# A helical minibinder against a DUF2267 domain

A methionine sits among the helices of this target, a DUF2267 domain-containing protein from unclassified Nitrospirota, near a run of serines and an aspartate. A 94-residue minibinder lies across this site. All structures and binding changes here come from computational prediction, not measurement.

Target: MKYDDFAQFVKERTRFRSDEDANRAISSVIELLGQRISSSQAVDIAAALPPEVRPYLMQRVQTPEAEPFALEKFLSAVGERTGVDRAAAGEQARAVLSVVGEWLPREELRDTLAQLPNEMRGFFEWMKKAA

Starting binder: NNLTEEEREQEIRDNEEWLRLLLRTKAQYEGPIPQLKFTVERLKFNIVELGDDTPESRRAFRRAIRAYEEAKRTYRKLKKVIRRVRRELARLAN

Folding the sequences together gives this model.
């Protein structure tokens, strides 16, 4: 599975000012996701995703200390990294995480969702509800 | 067909890069795992033998246990994925 396809699916879900901004949103959201889940789960997700995003998840594995954080802090961090307000950060996170949810095998998605607060779980299934 | 051969060669390169990252990461876990085990044993000794039994010391102990168990789980996961990648590289070389 190629990164260009992944990025195109993300850009179909929300508007970005440039490809560079889309790539920044992808790397930011995936890295922050890695910080919210266990290091063993991050390895599983990295194995299922395009090669270009694997380092962002493996960074989590290489620095295993992480503290749980709520959706508000997650979205605040996305906005800080991408230079957008809270509403746009939410749209970007939904776009990226819904594509991740489509990419993951069902078992890996289930295991990932079990580690997340309820308000974040809807981000992975956003596209299916909208169809 | 050139597209099929190019795609196969790209998969080989991607898997070789992935394998290098996995092996480097696995090697990074080999030192910390014994250190985490030692920390768990030290904190247990402090609570059980030295009487340093407070809510704070109990939280530190539970955190150390979780870190040690997660490191072991991750190390096992890395080994499993490395084996899968090596099998895939062997298949692609065929």
């Amino acid at each position: 599975m190629k990164y260009d396809d992944f990025a195109q699916f993300v850009k179909e879900r929300t508007r970005f000012r440039s490809d560079e901004d889309a790539n920044r949103a992808i790397s930011s959201v995936i890295e922050l996701l890695g910080q919210r889940i266990s290091s063993s789960q991050a390895v599983d997700i990295a194995a299922a995703l395009p090669p270009e995003v694997r380092p962002y998840l493996m960074q989590r594995v290489q620095t295993p200390e992480a503290e749980p954080f709520a959706l508000e802090k997650f979205l605040s961090a996305v906005g800080e990294r991408t230079g957008v307000d809270r509403a746009a950060a939410g749209e970007q996170a939904r776009a990226v995480l819904s594509v991740v949810g489509e990419w993951l095998p069902r078992e890996e998605l289930r295991d990932t969702l079990a580690q997340l607060p309820n308000e974040m779980r809807g981000f992975f299934e956003w596209m299916k509800k909208a169809a | 067909n050139n597209l099929t051969e190019e795609e196969r060669e790209q998969e080989i390169r991607d898997n070789e890069e992935w394998l290098r990252l996995l092996l480097r990461t696995k090697a990074q876990y080999e030192g910390p795992i014994p250190q985490l085990k030692f920390t768990v044993e030290r904190l247990k000794f402090n609570i059980v033998e030295l009487g340093d039994d407070t809510p704070e010391s109990r939280r530190a102990f539970r955190r150390a246990i979780r870190a040690y168990e997660e490191a072991k789980r991750t190390y096992r996961k890395l080994k499993k994925v490395i084996r899968r990648v090596r099998r895939e590289l062997a298949r692609l070389a065929n």

Each design alters the reference, the best binder so far, which is initially the starting sequence. Substituted residues belong to the binder, and their contact partners to the target.

## The methionine patch and the serines

Problem. In the binder's first helix, Trp18 rests on target Ala46, Ala47, Arg54 and Met58, and Leu22 grazes Met58. Would p.Trp18Lys with p.Leu22Phe make the binder better?

Solution. Probably not; it looks worse. Phe22 covers both alanines and Met58, but Lys18 leaves Met58 and brings positive charge near Arg54. Repulsion and the missing indole ring may outweigh the new packing.

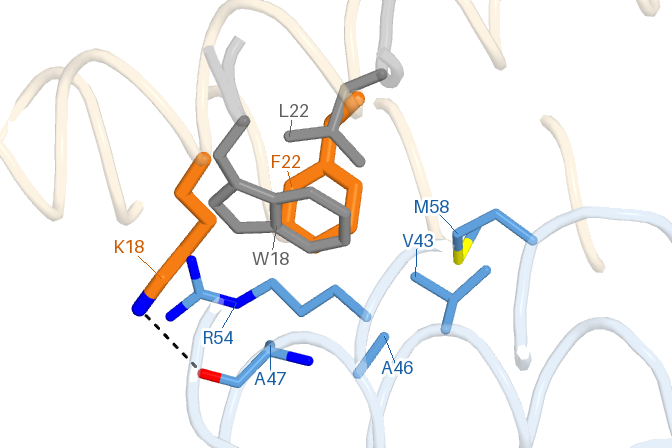
p.Trp18Lys and p.Leu22Phe beside Ala46, Ala47, Arg54 and Met58, with old side chains gray, new ones orange and target residues blue. These views use one predicted model apiece and draw its polar contacts as dashes; the discussion ignores those that don't recur across predictions.

Problem. Leu78, in the second helix, touches target Val43. Assuming p.Trp18Glu with p.Leu78Phe were built, stripping Trp18 from its patch, would it beat the reference?

Solution. Probably not; it would fall far short. The model cannot place this binder reliably, so its contacts are unknown. Charge on a largely nonpolar patch and extra bulk at 78 are both suspects.

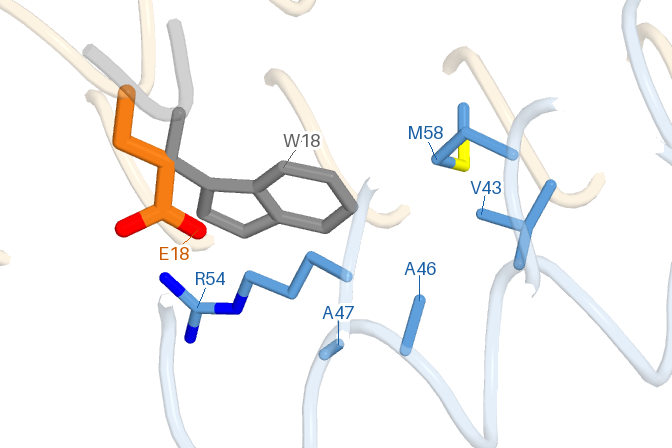
p.Trp18Glu overlaid on the reference's pose, beside Ala46, Ala47, Arg54 and Met58.

Problem. Thr25 touches target Met58, Val61 and Gln62, while Thr74 hydrogen-bonds to Ser39 and the Ser40 backbone. How do p.Thr25Ser and p.Thr74Tyr affect the bound state?

Solution. It is predicted to be destabilised. Ser25 only brushes Met58. Tyr74 reaches Val43 but loses the Ser39 bond, and binder Glu70 releases Ser40, suggesting that the ring disturbs the polar network.

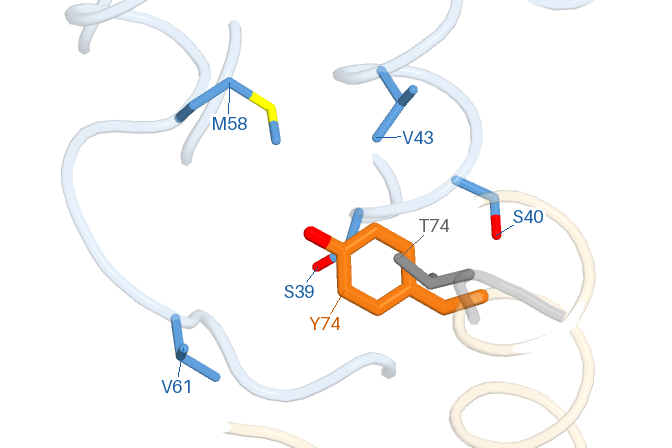
p.Thr74Tyr beside Ser39, Ser40 and Val43.

Problem. Glu70 hydrogen-bonds to the side chains and backbone of target Ser39 and Ser40; Trp18 covers Met58. Does p.Trp18Met with p.Glu70Ser improve affinity?

Solution. No, predicted affinity is far poorer. Met18 keeps the alanines and Arg54 but misses Met58, and Ser70 seems too short to reach the target. Both contact patches probably suffer.

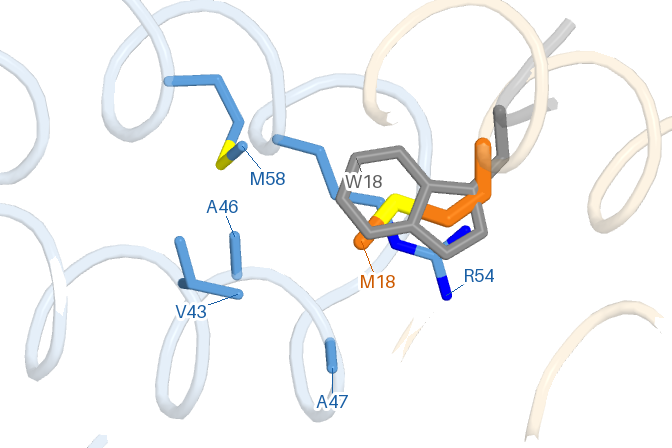
p.Trp18Met beside Ala46, Ala47, Arg54 and Met58.

Problem. Glu70 and Thr74 both bond to the target's serines. Would p.Glu70Thr with p.Thr74Val be an improvement?

Solution. Probably not; the prediction is worse. Thr70 makes no lasting contact. Val74 has threonine's shape and still touches Ser39, but lacks its hydroxyl, so hydrogen bonding appears to matter here.

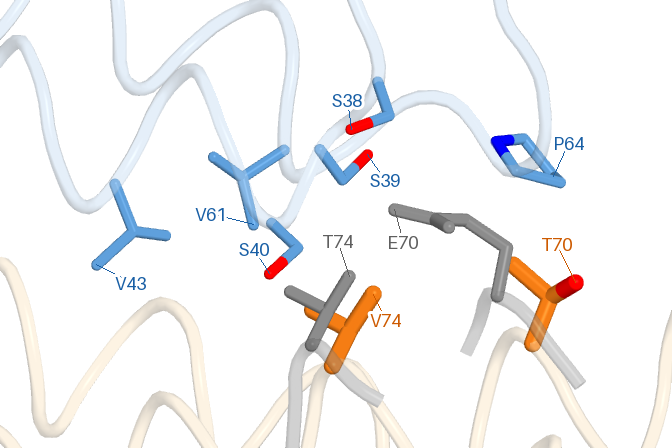
p.Glu70Thr and p.Thr74Val beside Ser38, Ser39 and Ser40.

## The loop and the edges of the site

Problem. Leu21 meets target Met58, and Tyr29 lies against Val61 and bonds to its backbone. If built, would p.Leu21Val with p.Tyr29Glu outdo the reference?

Solution. Probably not; it is expected to trail badly. Val21 still touches Met58, but Glu29 turns to Ser39, and binder Thr25 loses Val61 and its Gln62 bond. Leaving Val61 uncovered is a likely cost.

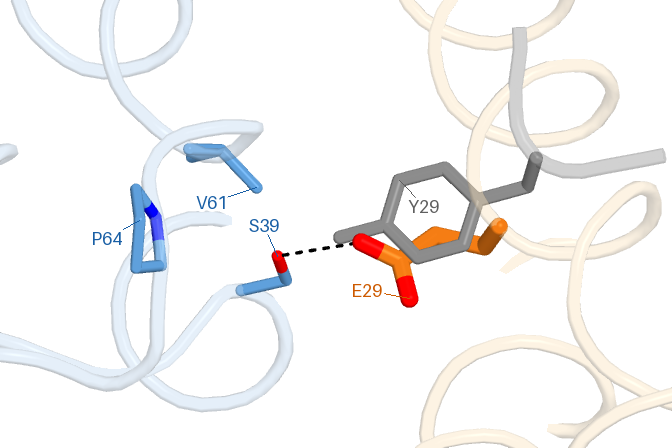
p.Tyr29Glu beside Ser39, Val61 and Pro64.

Problem. Asp14 touches target Pro51, and Glu70 holds the serines. What do p.Asp14Asn and p.Glu70Leu do to the bound state?

Solution. They destabilise it in the model. Asn14 keeps Pro51, while Leu70 shifts to loop residues Pro64 and Glu65. Nonpolar contact there seems a poor trade for the serine bonds.

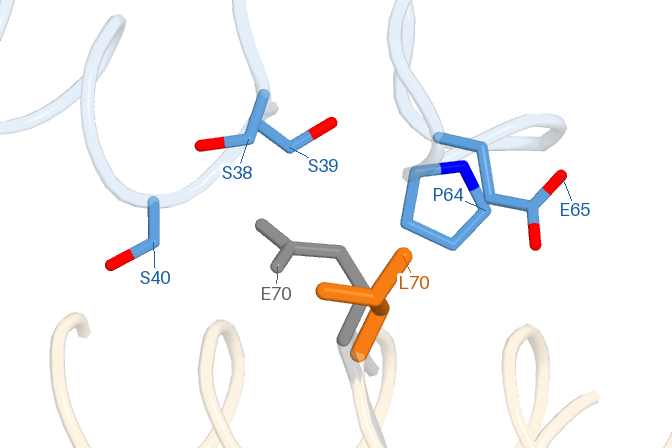
p.Glu70Leu beside Ser39, Ser40, Pro64 and Glu65.

Problem. Pro32 and Ser57 make no lasting target contact, and Val81 skims Val43. Do p.Pro32Leu, p.Ser57Gly and p.Val81His raise affinity?

Solution. Yes, predicted affinity is better, and all three enter the reference. Leu32 reaches Pro64; His81 lies against Val43 and Ala47 and hydrogen-bonds to Asp44; Gly57 stays clear. Extending the interface at both edges plausibly helps, though the contributions cannot be separated.

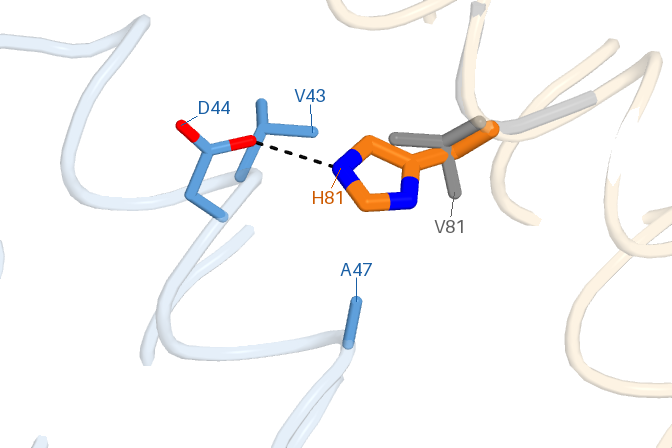
p.Val81His beside Val43, Asp44 and Ala47.

Problem. Leu36 grazes target Pro64, Arg63 grazes Glu65, and Thr74 bonds to Ser39. Would p.Leu36Ile, p.Arg63Asn and p.Thr74Phe make a better binder?

Solution. Probably not; it looks worse. Ile36 and Asn63 lose touch with the loop. Phe74 reaches Val43 and Val61 but, like tyrosine and valine, forfeits the Ser39 bond, which may matter more than added packing.

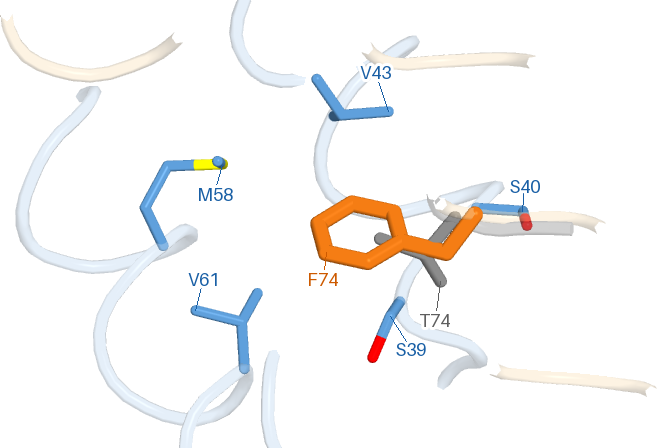
p.Thr74Phe beside Ser39, Ser40, Val43 and Val61.

Problem. Leu22 skims target Val43 and Met58, Glu70 binds the serines, and Lys77 forms a salt bridge with Asp44. Would a design carrying p.Leu22Val, p.Glu70Leu and p.Lys77Pro beat the reference?

Solution. Probably not; it would fall far behind, and no dependable binding arrangement emerges. Both charged anchors are removed, and proline may also distort the second helix.

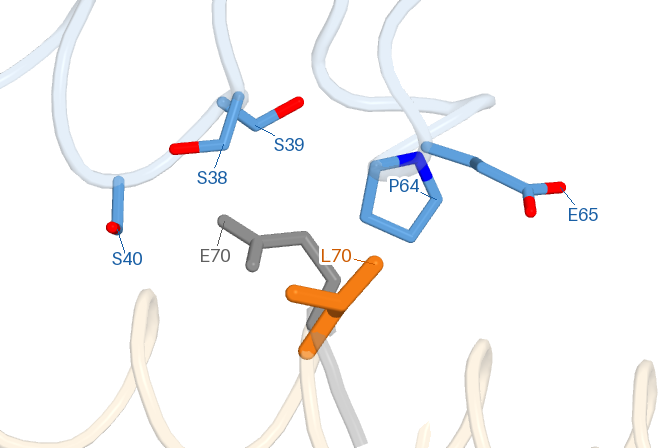
p.Glu70Leu beside Ser38, Ser39 and Ser40.

Problem. Gln10 has no regular partner, Tyr29 bonds to target Ser39 and the Val61 backbone, and Glu70 spans Ser38 to Ser40. How do p.Gln10Glu, p.Tyr29Trp and p.Glu70Asp affect the complex?

Solution. The modelled complex is less stable. Glu10 just brushes Lys2, Trp29 packs without tyrosine's hydrogen bonds, and Asp70 bonds only to Ser39. Keeping the charge at 70 may not make up for shorter reach.

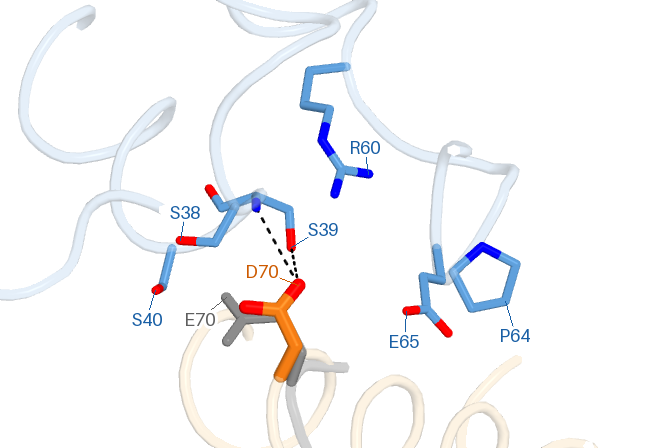
p.Glu70Asp beside Ser38, Ser39 and Ser40.

Problem. Leu36 skims target Pro64, which Glu70 also touches while binding the serines. Does p.Leu36Phe with p.Glu70Gln give better affinity?

Solution. No, predicted affinity is about equal, and the reference stands. Phe36 settles on Pro64, while Gln70 keeps Ser38, Pro64 and a Ser40 bond. Glutamine's matching length may suffice, or Phe36 may offset a loss.

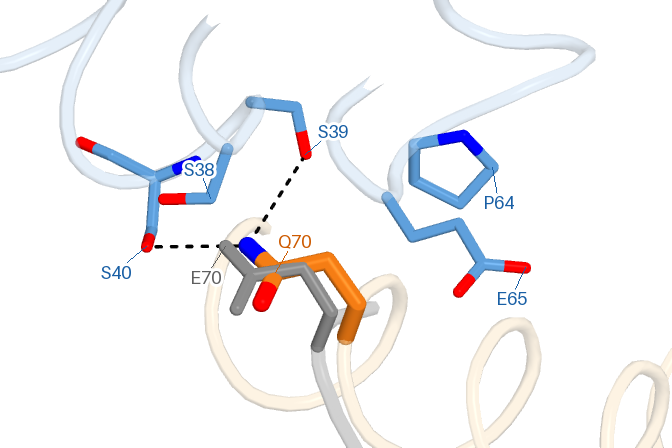
p.Glu70Gln beside Ser38, Ser40 and Pro64.

## Around the target's Val43 and Met58

Problem. Ala71 touches target Pro64, Arg73 grazes Ser40, and Leu78 rests on Val43. Would p.Ala71Pro, p.Arg73Ser and p.Leu78Ile improve the binder?

Solution. Probably not; it is predicted to be worse. Pro71 loses Pro64, Ser73 remains marginal, and Ile78 only skims Val43 and Val61. Looser packing and a proline within the helix could both contribute.

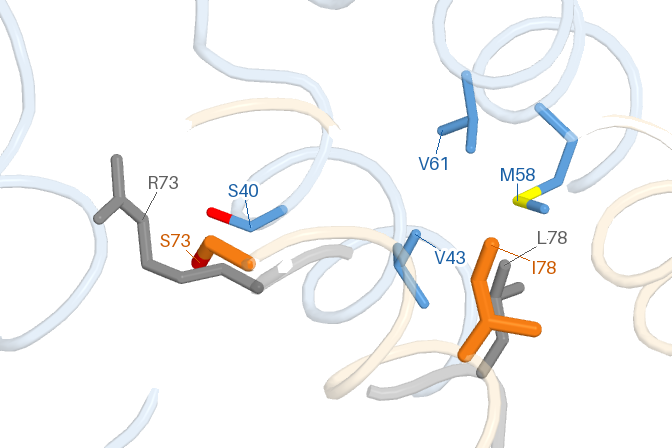
p.Leu78Ile and p.Arg73Ser beside Ser40, Val43 and Val61.

Problem. Leu21 now lies on target Arg54, Pro55 and Met58; Leu22 grazes Val43 and Met58, and Arg63 grazes Glu65. Once built, would p.Leu21Phe, p.Leu22Val and p.Arg63Tyr surpass the reference?

Solution. Probably not; the design would lag far behind. Tyr63 bonds to Glu65, but Phe21 shifts toward Gln62, Val22 loses contact, and binder Thr25 leaves Met58. The fit around the methionine seems disrupted.

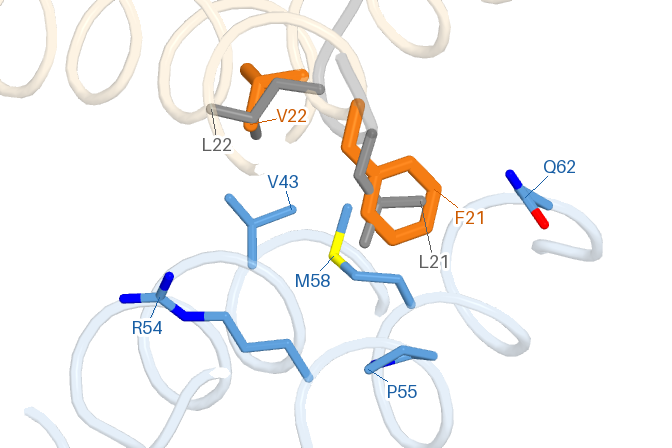
p.Leu21Phe and p.Leu22Val beside Arg54, Pro55, Met58 and Gln62.

Problem. Glu70 binds the target's serines and Leu78 covers Val43. What is the impact of p.Glu70Asp with p.Leu78His on the bound state?

Solution. The model has it destabilised. Asp70 keeps bonds to Ser39 and Ser40 but loses Ser38 and Pro64, while His78 touches Val43 and Met58. Shorter reach and a polar ring among nonpolar neighbours are both possible causes.

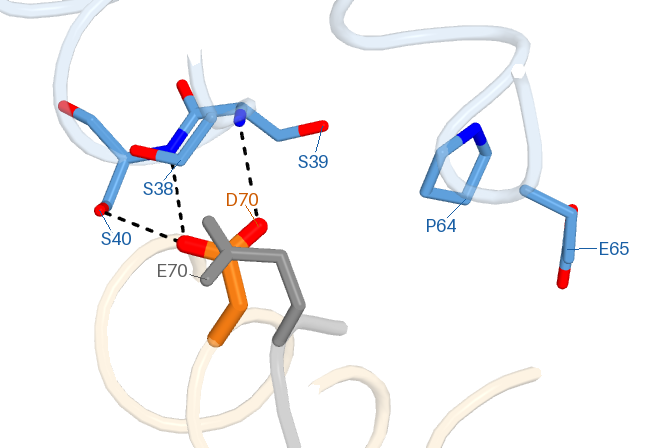
p.Glu70Asp beside Ser38, Ser39, Ser40 and Pro64.

## From the target's loop to Asp44

Problem. Gln28 skims target Val61, and Ala67 skims Pro64 and Glu65. Does p.Gln28His with p.Ala67Asn increase affinity?

Solution. Yes, computed affinity is better, and this becomes the reference. His28 meets Gln62 and bonds to its backbone, Asn67 packs against Pro64 and Glu65, and binder Lys80 gains a salt bridge to Asp44. Firming up marginal contacts probably helps, though neither substitution is tested alone.

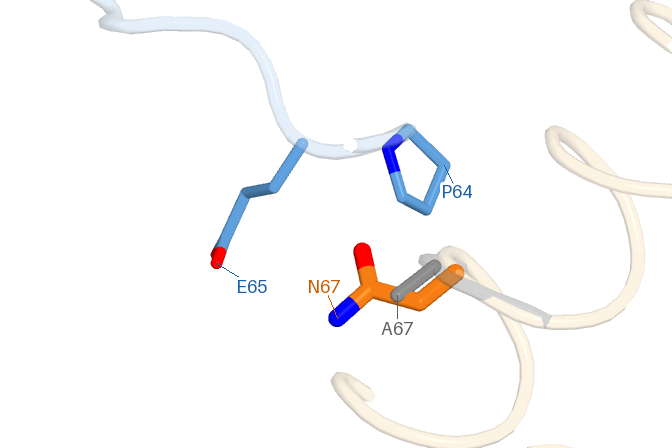
p.Ala67Asn beside Pro64 and Glu65.

Problem. Arg63 now pairs with target Glu65, Asn67 lies on the loop, and Lys77 pairs with Asp44. Would p.Arg63Gln, p.Asn67Gln and p.Lys77Gly make the binder better?

Solution. Probably not; it looks worse. Gln63 and Gly77 lose contact, and Gln67 merely brushes Glu65. The lost salt bridges are a likely reason, and glycine may loosen the helix.

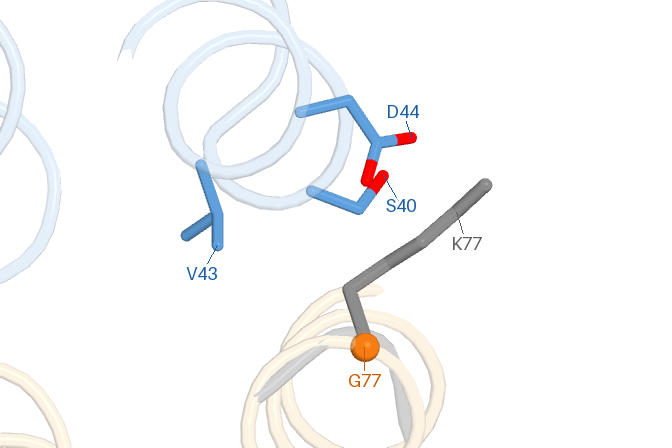
p.Lys77Gly beside Ser40, Val43 and Asp44.

Problem. Leu32 grazes target Gln62 and Pro64, while Lys77 and Lys80 both pair with Asp44. Assuming p.Leu32Ala, p.Lys77Gln and p.Lys80His were built, would that design beat the reference?

Solution. Probably not; it would fall far short. Ala32 and His80 have no steady partner, and other binder residues slip from Pro64. Gln77 hydrogen-bonds to Asp44, but a neutral amide seems a weak replacement for the lysines' charge.

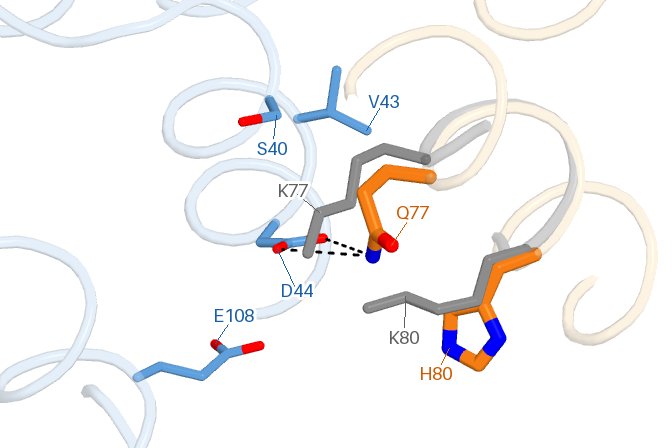
p.Lys77Gln and p.Lys80His beside Ser40, Val43 and Asp44.

Problem. Leu21 touches target Met58, and Lys77 lies along Ser40 and Val43 to reach Asp44. How do p.Leu21Phe and p.Lys77Ile change the bound state?

Solution. It is predicted to weaken. Phe21 loses the target, and binder Thr25 again leaves Met58. Ile77 keeps Ser40 and Val43 but cannot form the salt bridge, so either substitution could be responsible.

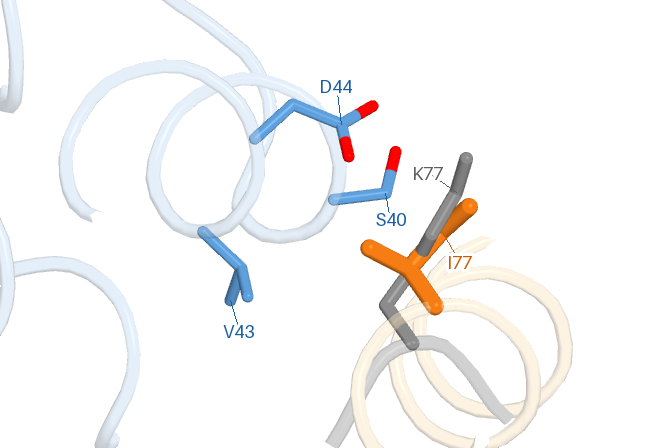
p.Lys77Ile beside Ser40, Val43 and Asp44.

## What the target wants

The best design carries p.Gln28His, p.Pro32Leu, p.Ser57Gly, p.Ala67Asn and p.Val81His. It is predicted to bind far better than the starting binder, with a confidently modelled interface.

Final binder: NNLTEEEREQEIRDNEEWLRLLLRTKAHYEGLIPQLKFTVERLKFNIVELGDDTPEGRRAFRRAIRNYEEAKRTYRKLKKHIRRVRRELARLAN

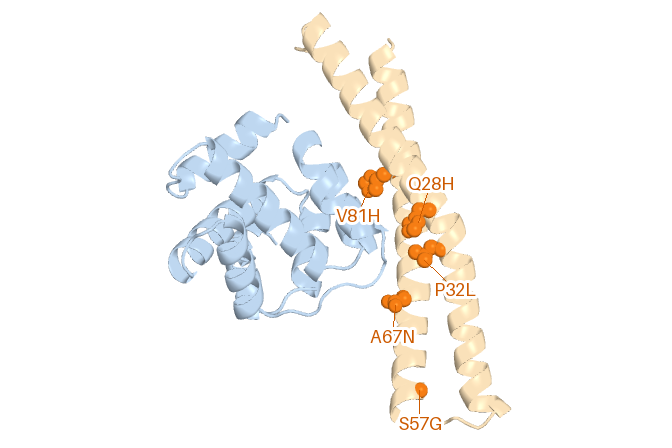
The whole final complex, with the target pale blue, the binder pale orange and side chains that differ from the start as orange spheres.

Because substitutions always come in groups, preferences at single positions are inferences. On the binder's first helix, the predictions favour a broad aromatic Trp18 over the target's alanines, Arg54 and Met58, with Leu21 and Thr25 alongside. Tyr29 supplies both a ring and a hydroxyl for Val61.

On the second helix, they favour a long polar side chain at 70 for the target's serines, either glutamate or perhaps glutamine, and a small hydroxyl-bearing Thr74. Leu78 suits Val43, and positive charges at 77, 80 and 63 complement Asp44 and Glu65. The predicted gains come with fuller contact at the edges, from His28, Leu32, Asn67 and His81.

The predictions disfavour replacing Trp18 or Tyr29, shortening residue 70 or making it nonpolar, placing rings at 21 or 74, removing the charge that faces Asp44, and putting proline within the second helix.